Engineer: The target is a rhodanese domain-containing protein from Butyrivibrio: MLRFELINSKEMDKYVGNKHAMIIDVRDKTEFNEMHITDAVNIPIEKLEAMYDKMPKDFIYVLYCNGGGTGILAAKELFDRGHITRALLGGINAYDGNYIESE
The starting nanobody is: QVQLVESGGGLVQSGDSLRLSCTASGRGSHFDTVGWYRQAPGKRRELVADIKRDGSTNYADSVKGRFTISRDNTKDTVYLQMNSLKPEDTAVYYCNAENDWLGEEYWGKGTQVTVSS

A model of the two together, with the target as the first chain:
Amino acid sequence: MLRFELINSKEMDKYVGNKHAMIIDVRDKTEFNEMHITDAVNIPIEKLEAMYDKMPKDFIYVLYCNGGGTGILAAKELFDRGHITRALLGGINAYDGNYIESE
Amino acid sequence: QVQLVESGGGLVQSGDSLRLSCTASGRGSHFDTVGWYRQAPGKRRELVADIKRDGSTNYADSVKGRFTISRDNTKDTVYLQMNSLKPEDTAVYYCNAENDWLGEEYWGKGTQVTVSS
Repeated sequence: MLRFELINSKEMDKYVGNKHAMIIDVRDKTEFNEMHITDAVNIPIEKLEAMYDKMPKDFIYVLYCNGGGTGILAAKELFDRGHITRALLGGINAYDGNYIESE
Repeated sequence: QVQLVESGGGLVQSGDSLRLSCTASGRGSHFDTVGWYRQAPGKRRELVADIKRDGSTNYADSVKGRFTISRDNTKDTVYLQMNSLKPEDTAVYYCNAENDWLGEEYWGKGTQVTVSS
């Protein structure tokens, strides 16, 4: 298993409901509430950056943002700290999978 | 938002058993610690039992040997098996779930347990 991977929408859908994974939306709360991937946890990037060193190591972290850049960088930071991570290519803007919801 | 849904409360007689359930709406495996607190009328809310993601448990002295907490992350559910119930166990039982590293804490709305003699 690769410890860091870029994934597409079909691969993202396999993580929805996966109990060994945590999907993280690094956008702000307003963007999350309007539309997000099902089961995602909203951790805005500034908050996530403050917690890189204390995050549990027993999850696969699957990160996304609007366009993919911020999510990839965060996934790489976590990977460098020993985590298994994935980043959604093109972010939620390019997501064409089956698992969208609103708050 | 995570919702904690409790079930299994009710009215029973002294010596009976009940099983409480707490389901965390698809995110149960994400929480470090899930547990049960109880509050009787006129009393402070007190810890009953909790369980961590690694399976380690903690119990109040008043329930040791009678109550068992367990966690099924595949169902996002934590159970409290309550055996040998006594009238002093009468309380509203609240589910609590927390992640210290993320600064999250959630409470259920509570379920009434009433034990008559």

Analyst: Every structure and outcome here is a prediction, and nothing rests on a binding measurement.

Engineer: Numbering sequentially along each chain, what does V34→M in the binder's CDR1 do? The valine has no stable contact with the target.

Analyst: Predicted affinity is lower, so the starting design remains the baseline. Methionine makes no stable contact either. Binder R27 trades target V41 for D39 and a salt bridge to target E103, while binder S29 loses its hydrogen bond to target K19 and binder W101 leaves target K54. The longer side chain may disturb the loops indirectly.

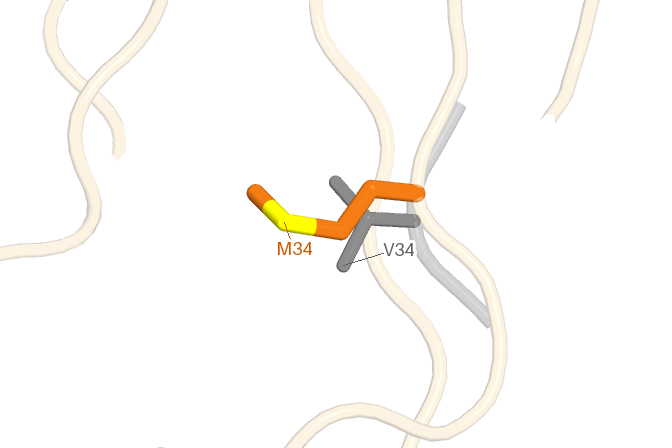
V34→M has no target residue near enough to draw; in all close-ups, old side chains are gray, new ones orange and target residues blue. In every panel, a dashed line is a polar contact in that particular model; some don't hold up in repeat predictions, and the text doesn't count them.

Engineer: What about R27→H/L102→F? In CDR1, R27 rests against target V41. In CDR3, L102 packs against target I43 and M51, and its backbone hydrogen-bonds to K47.

Analyst: This candidate is predicted to bind far more weakly, and it has no reliable placement on the target. Rigid rings may fit poorly where flexible side chains sat, but the two effects can't be separated.

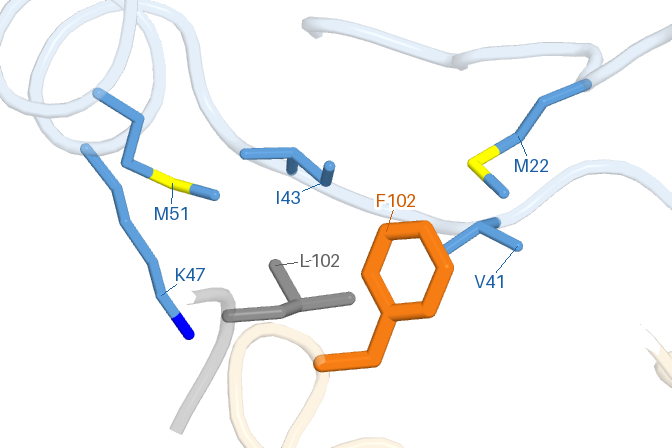
L102→F with target M22, V41, I43, K47 and M51.

Engineer: And R27→P/R53→Y? Besides R27's contact with target V41, this involves R53 in CDR2, which forms a salt bridge with target D58 and lies against F59.

Analyst: Predicted affinity is much lower, with no dependable binding geometry. Tyrosine cannot form the salt bridge, and proline restricts the CDR1 backbone. Either could be responsible.

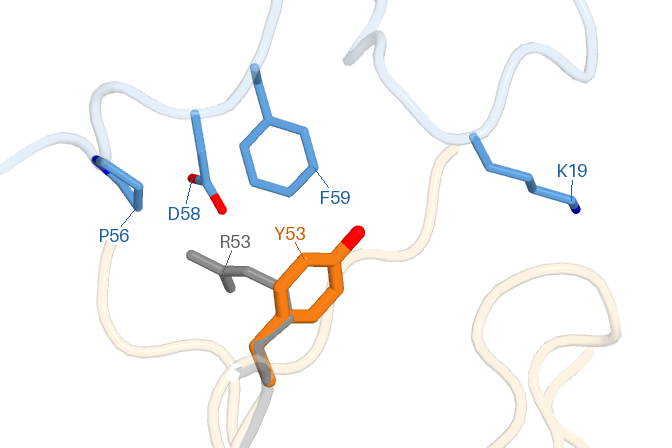
R53→Y, laid onto the baseline's pose, with target K19, P56, D58 and F59.

Engineer: N99 in CDR3 has no lasting contact with the target. How does N99→D fare?

Analyst: It is predicted to bind much more weakly, and no convincing complex emerges. The replacement adds a negative charge with almost no change in shape, but the contacts don't explain the result.

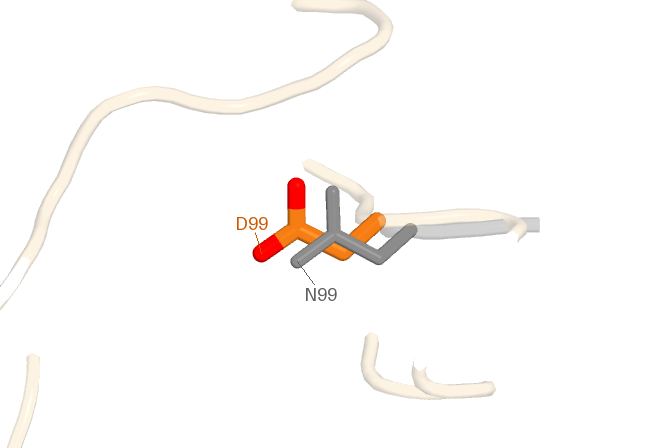
N99→D, with no target residue close enough to show.

Engineer: What happens with R27→T alone, at the position that touches target V41?

Analyst: Predicted affinity is lower. Threonine sits against target D39 instead, and binder S29 loses its hydrogen bond to the backbone of target K19. Arginine's long side chain may help hold CDR1 in place by reaching V41.

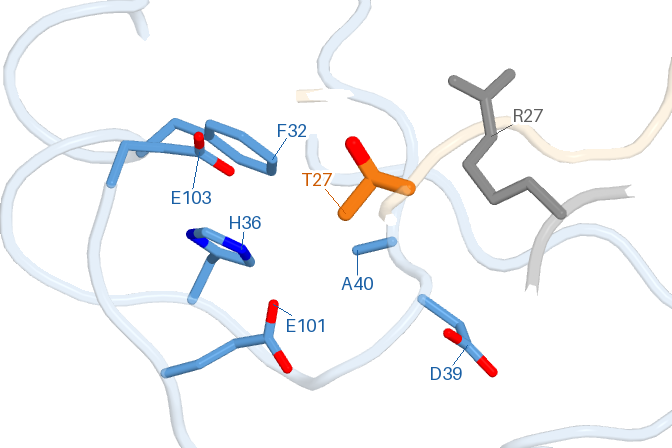
R27→T, with the old binder laid onto the new pose, among target F32, H36, D39, A40, E101 and E103.

Engineer: Take R27→I/R53→V. Those arginines touch target V41 and the D58 and F59 pair, respectively.

Analyst: The candidate is predicted to bind far more weakly, and its position on the target is uncertain. Both new side chains are shorter and uncharged, so lost reach and the lost salt bridge are plausible causes.

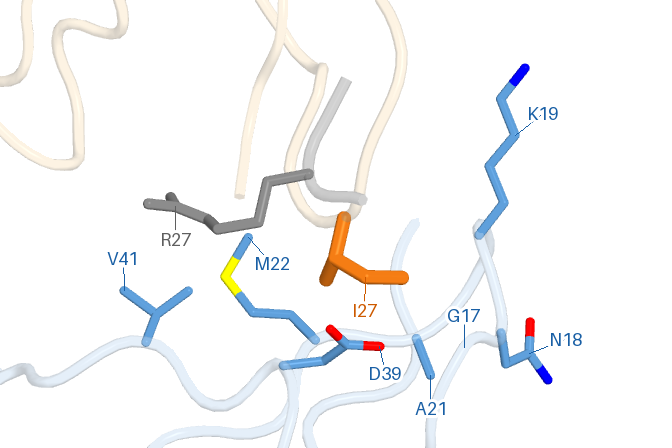
R27→I with target G17, N18, K19, A21, M22, D39 and V41.

Engineer: How about H30→Y/R53→Y? H30 in CDR1 hydrogen-bonds to the backbone of target A21 and packs against M22 and F59, while R53 meets D58 and F59.

Analyst: Again predicted affinity is much lower, without a trustworthy pose. Two bulky rings might crowd the area around target F59, and neither reproduces the original polar chemistry. Their separate contributions are unknown.

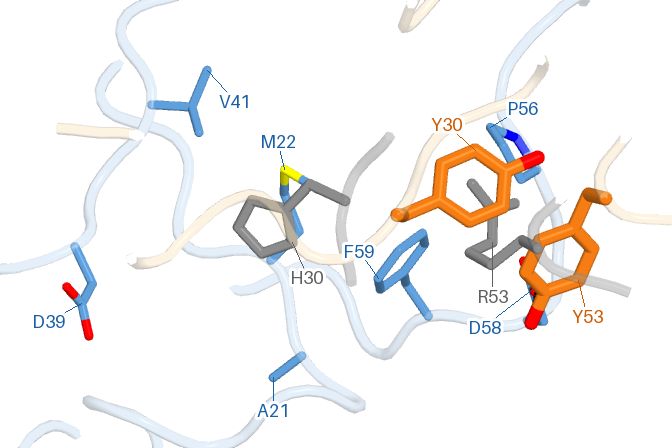
H30→Y/R53→Y with target A21, M22, D39, V41, P56, D58 and F59.

Engineer: W101 in CDR3 lies against target M22, I43, M51, K54, M55 and P56. What does W101→D do?

Analyst: It is predicted to bind far more weakly, with no well-defined complex. That patch is mostly nonpolar and suits a broad aromatic ring. Aspartate would cover little of it and is costly to strip of water, which probably explains the loss.

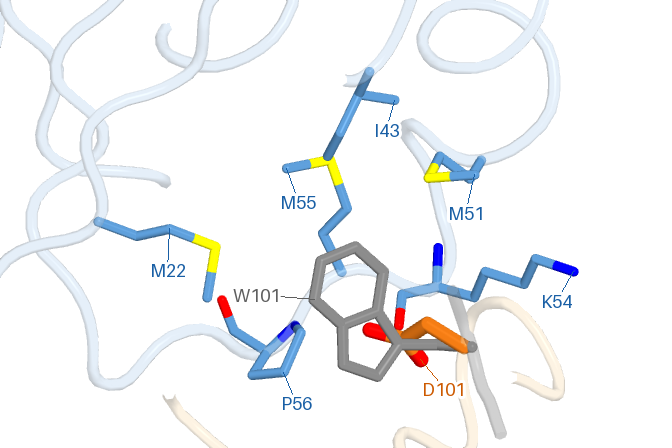
W101→D, laid onto the baseline's pose, with target M22, I43, M51, K54, M55 and P56.

Engineer: And G103→E, also in CDR3? The glycine has no persistent target contact.

Analyst: Predicted affinity is higher, and this candidate becomes the baseline. The glutamate has no persistent contact either, while binder H30 leaves target F59 and binder W101 leaves target K54. The contacts don't account for the gain, though replacing glycine may make the loop less floppy.

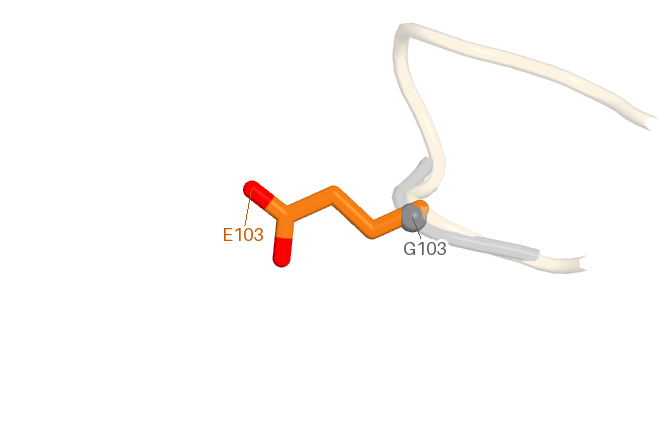
G103→E, with no target residue within drawing range.

Engineer: With that glutamate in place, what about S29→V/V34→M? S29 in CDR1 touches target K19 and hydrogen-bonds to its backbone, and V34 has no stable contact.

Analyst: This one is predicted to bind much more weakly, and it can't be placed reliably. Valine lacks serine's hydroxyl, but V34→M was already unfavorable alone, so the loss can't be pinned on position 29.

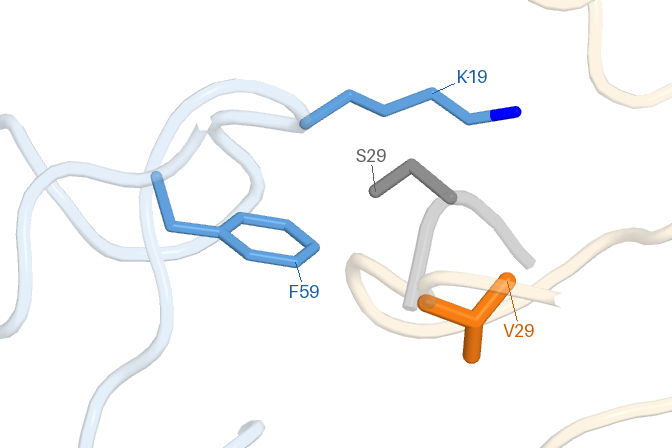
S29→V with target K19 and F59.

Engineer: Consider G26→D/H30→E in CDR1. G26 only grazes target K19 and D39, while H30 bonds to the backbone of A21 and touches M22.

Analyst: Predicted affinity is far lower, and the binding geometry is unresolved. Two new negative charges near target D39 could be repelled. Losing the histidine ring or glycine's flexibility could also matter.

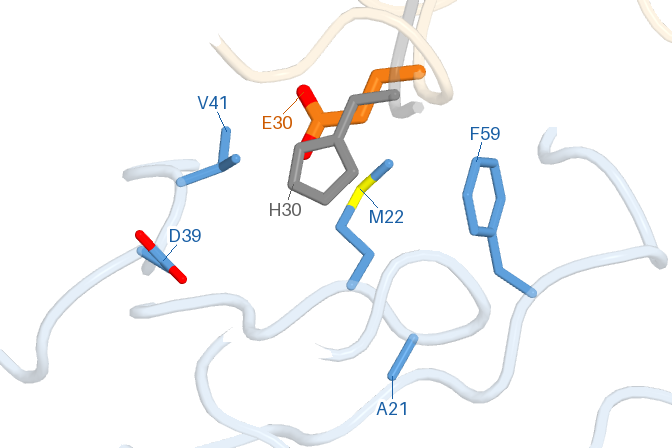
H30→E with target A21, M22, D39, V41 and F59.

Engineer: What of R53→G/L102→M? R53 still pairs with target D58 and touches F59, and L102 sits against I43 and M51.

Analyst: The pair is predicted to bind far more weakly, with no credible pose. Glycine removes the side chain that met D58 and F59. Methionine stays nonpolar but changes shape, and its own effect isn't isolated.

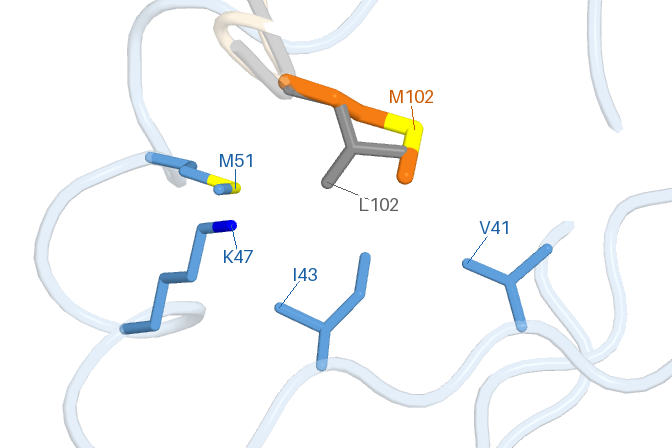
L102→M with target V41, I43, K47 and M51.

Engineer: And K52→L/L102→R? K52 in CDR2 has no steady partner on the target, whereas L102 has I43 and M51.

Analyst: Predicted affinity is much lower. L52 has no partner either, and R102 only brushes target V41, I43 and K47. Binder R27 gains a hydrogen bond to the backbone of target A40, and binder H30 and R53 pick up target F59 and P56, respectively. These apparently don't make up for the lost nonpolar packing at 102, although K52→L may contribute.

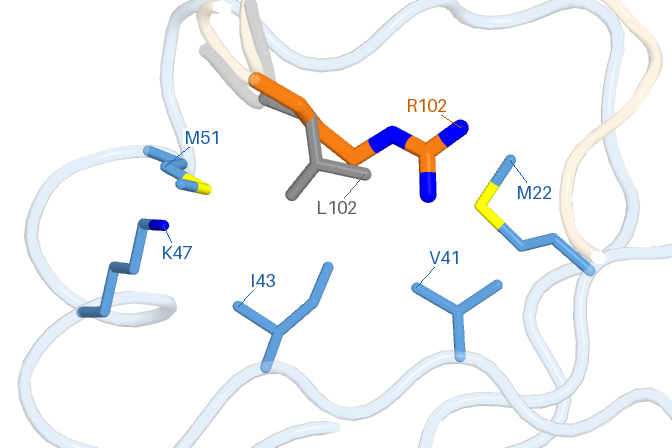
L102→R with target M22, V41, I43, K47 and M51.

Engineer: How does G26→S/L102→G compare? G26 lightly touches target K19 and D39, and L102 packs against I43 and M51.

Analyst: It is predicted to bind much more weakly. S26 skims target D39, and G102 hardly meets V41, N42, I43 and K47. Binder E103 gains packing and a salt bridge with target K47, and binder H30 regains target F59, while binder S29 stops packing against target K19. Losing the leucine is a likely cause, though it is never replaced alone.

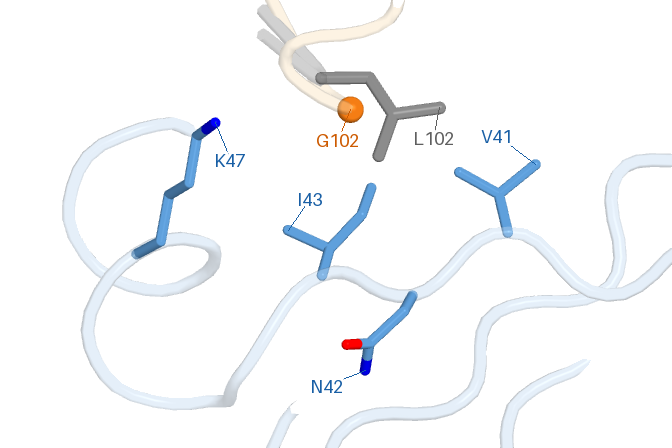
L102→G, with the old binder laid onto the new pose, beside target V41, N42, I43 and K47.

Engineer: What about S29→V/N99→D? S29 has its hydrogen bond and packing with target K19, and N99 has no lasting contact.

Analyst: This candidate is predicted to bind more tightly and becomes the baseline. The pose shifts, with V29 just grazing target F59 and D99 still making no stable contact. The backbone of binder framework residue A24 now hydrogen-bonds to target K19, binder R27 touches target D39, and binder H30 moves from target A21 and M22 to P56. Binder R53 loses its salt bridge to target D58.

Both replacements appeared in weaker candidates earlier, so their effect seems to depend on the surrounding sequence. The new pose may explain the gain, but neither can be credited alone.

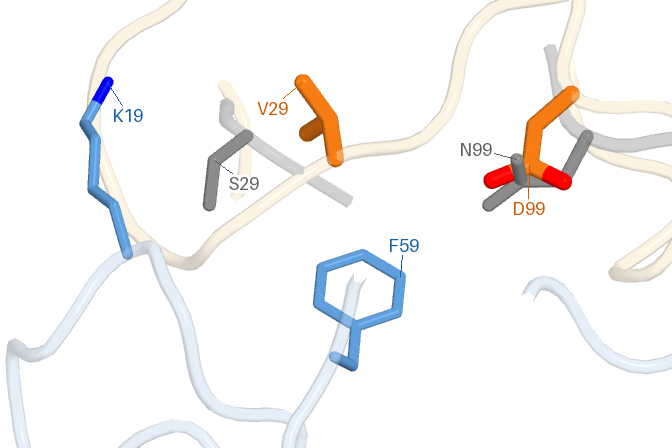
S29→V/N99→D with target K19 and F59.

Engineer: From there, what does G26→A/G28→S do in CDR1? G26 grazes target K19, and G28 lightly touches K19, A21, M22 and F59.

Analyst: Predicted affinity is far lower. A26 still grazes target K19, while S28 hydrogen-bonds to the backbones of N18, K19 and A21 and packs against K19 and F59. Binder R53 recovers its salt bridge to target D58, but binder A24 loses its bond to target K19 and binder W101 leaves target Y61. Despite the added hydrogen bonds, the loop may need glycine's freedom at one or both positions.

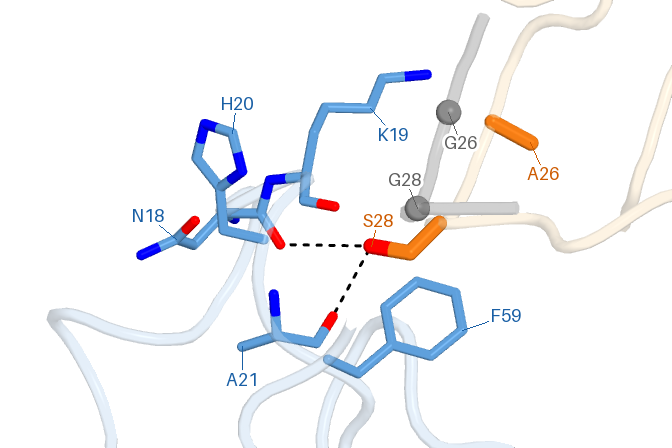
G26→A/G28→S with target N18, K19, H20, A21 and F59.

Engineer: Which design is best overall?

Analyst: The one carrying S29→V/N99→D/G103→E. It is predicted to bind far more tightly than the start, with moderate confidence in its interface: QVQLVESGGGLVQSGDSLRLSCTASGRGVHFDTVGWYRQAPGKRRELVADIKRDGSTNYADSVKGRFTISRDNTKDTVYLQMNSLKPEDTAVYYCNAEDDWLEEEYWGKGTQVTVSS

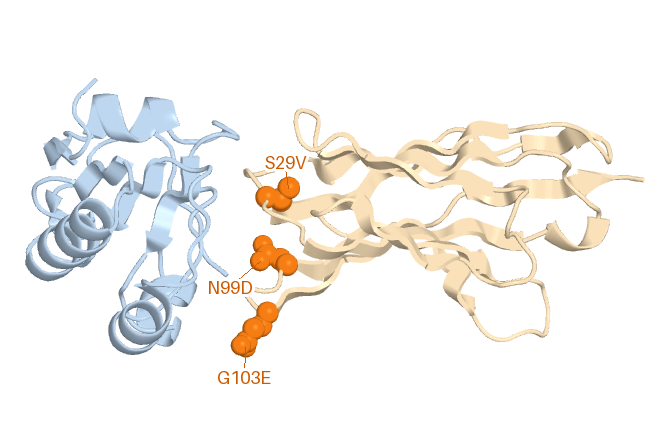
The whole final complex, with the target pale blue, the binder pale orange and side chains that differ from the start as orange spheres.

Engineer: What does this target want from a binder?

Analyst: The predictions favor a large aromatic side chain at binder position 101, where tryptophan covers target M22, I43, M51, M55, P56 and Y61, with a nonpolar leucine at 102 against I43. In CDR1 they favor a long arginine at 27 against target D39 and V41, and histidine at 30, which packs against P56 and F59 and hydrogen-bonds to D58. The backbone of binder A24 adds a hydrogen bond to target K19. Binder V29, D99 and E103 are favored in combination, probably through indirect effects.

The predictions argue against putting charge into the nonpolar patch, shortening R27 or swapping V34 for methionine. They also lean toward keeping the binder's G26, G28 and R53, although those only change in paired replacements and R53's salt bridge is absent from the final pose. Extra polar contacts don't guarantee a higher predicted affinity.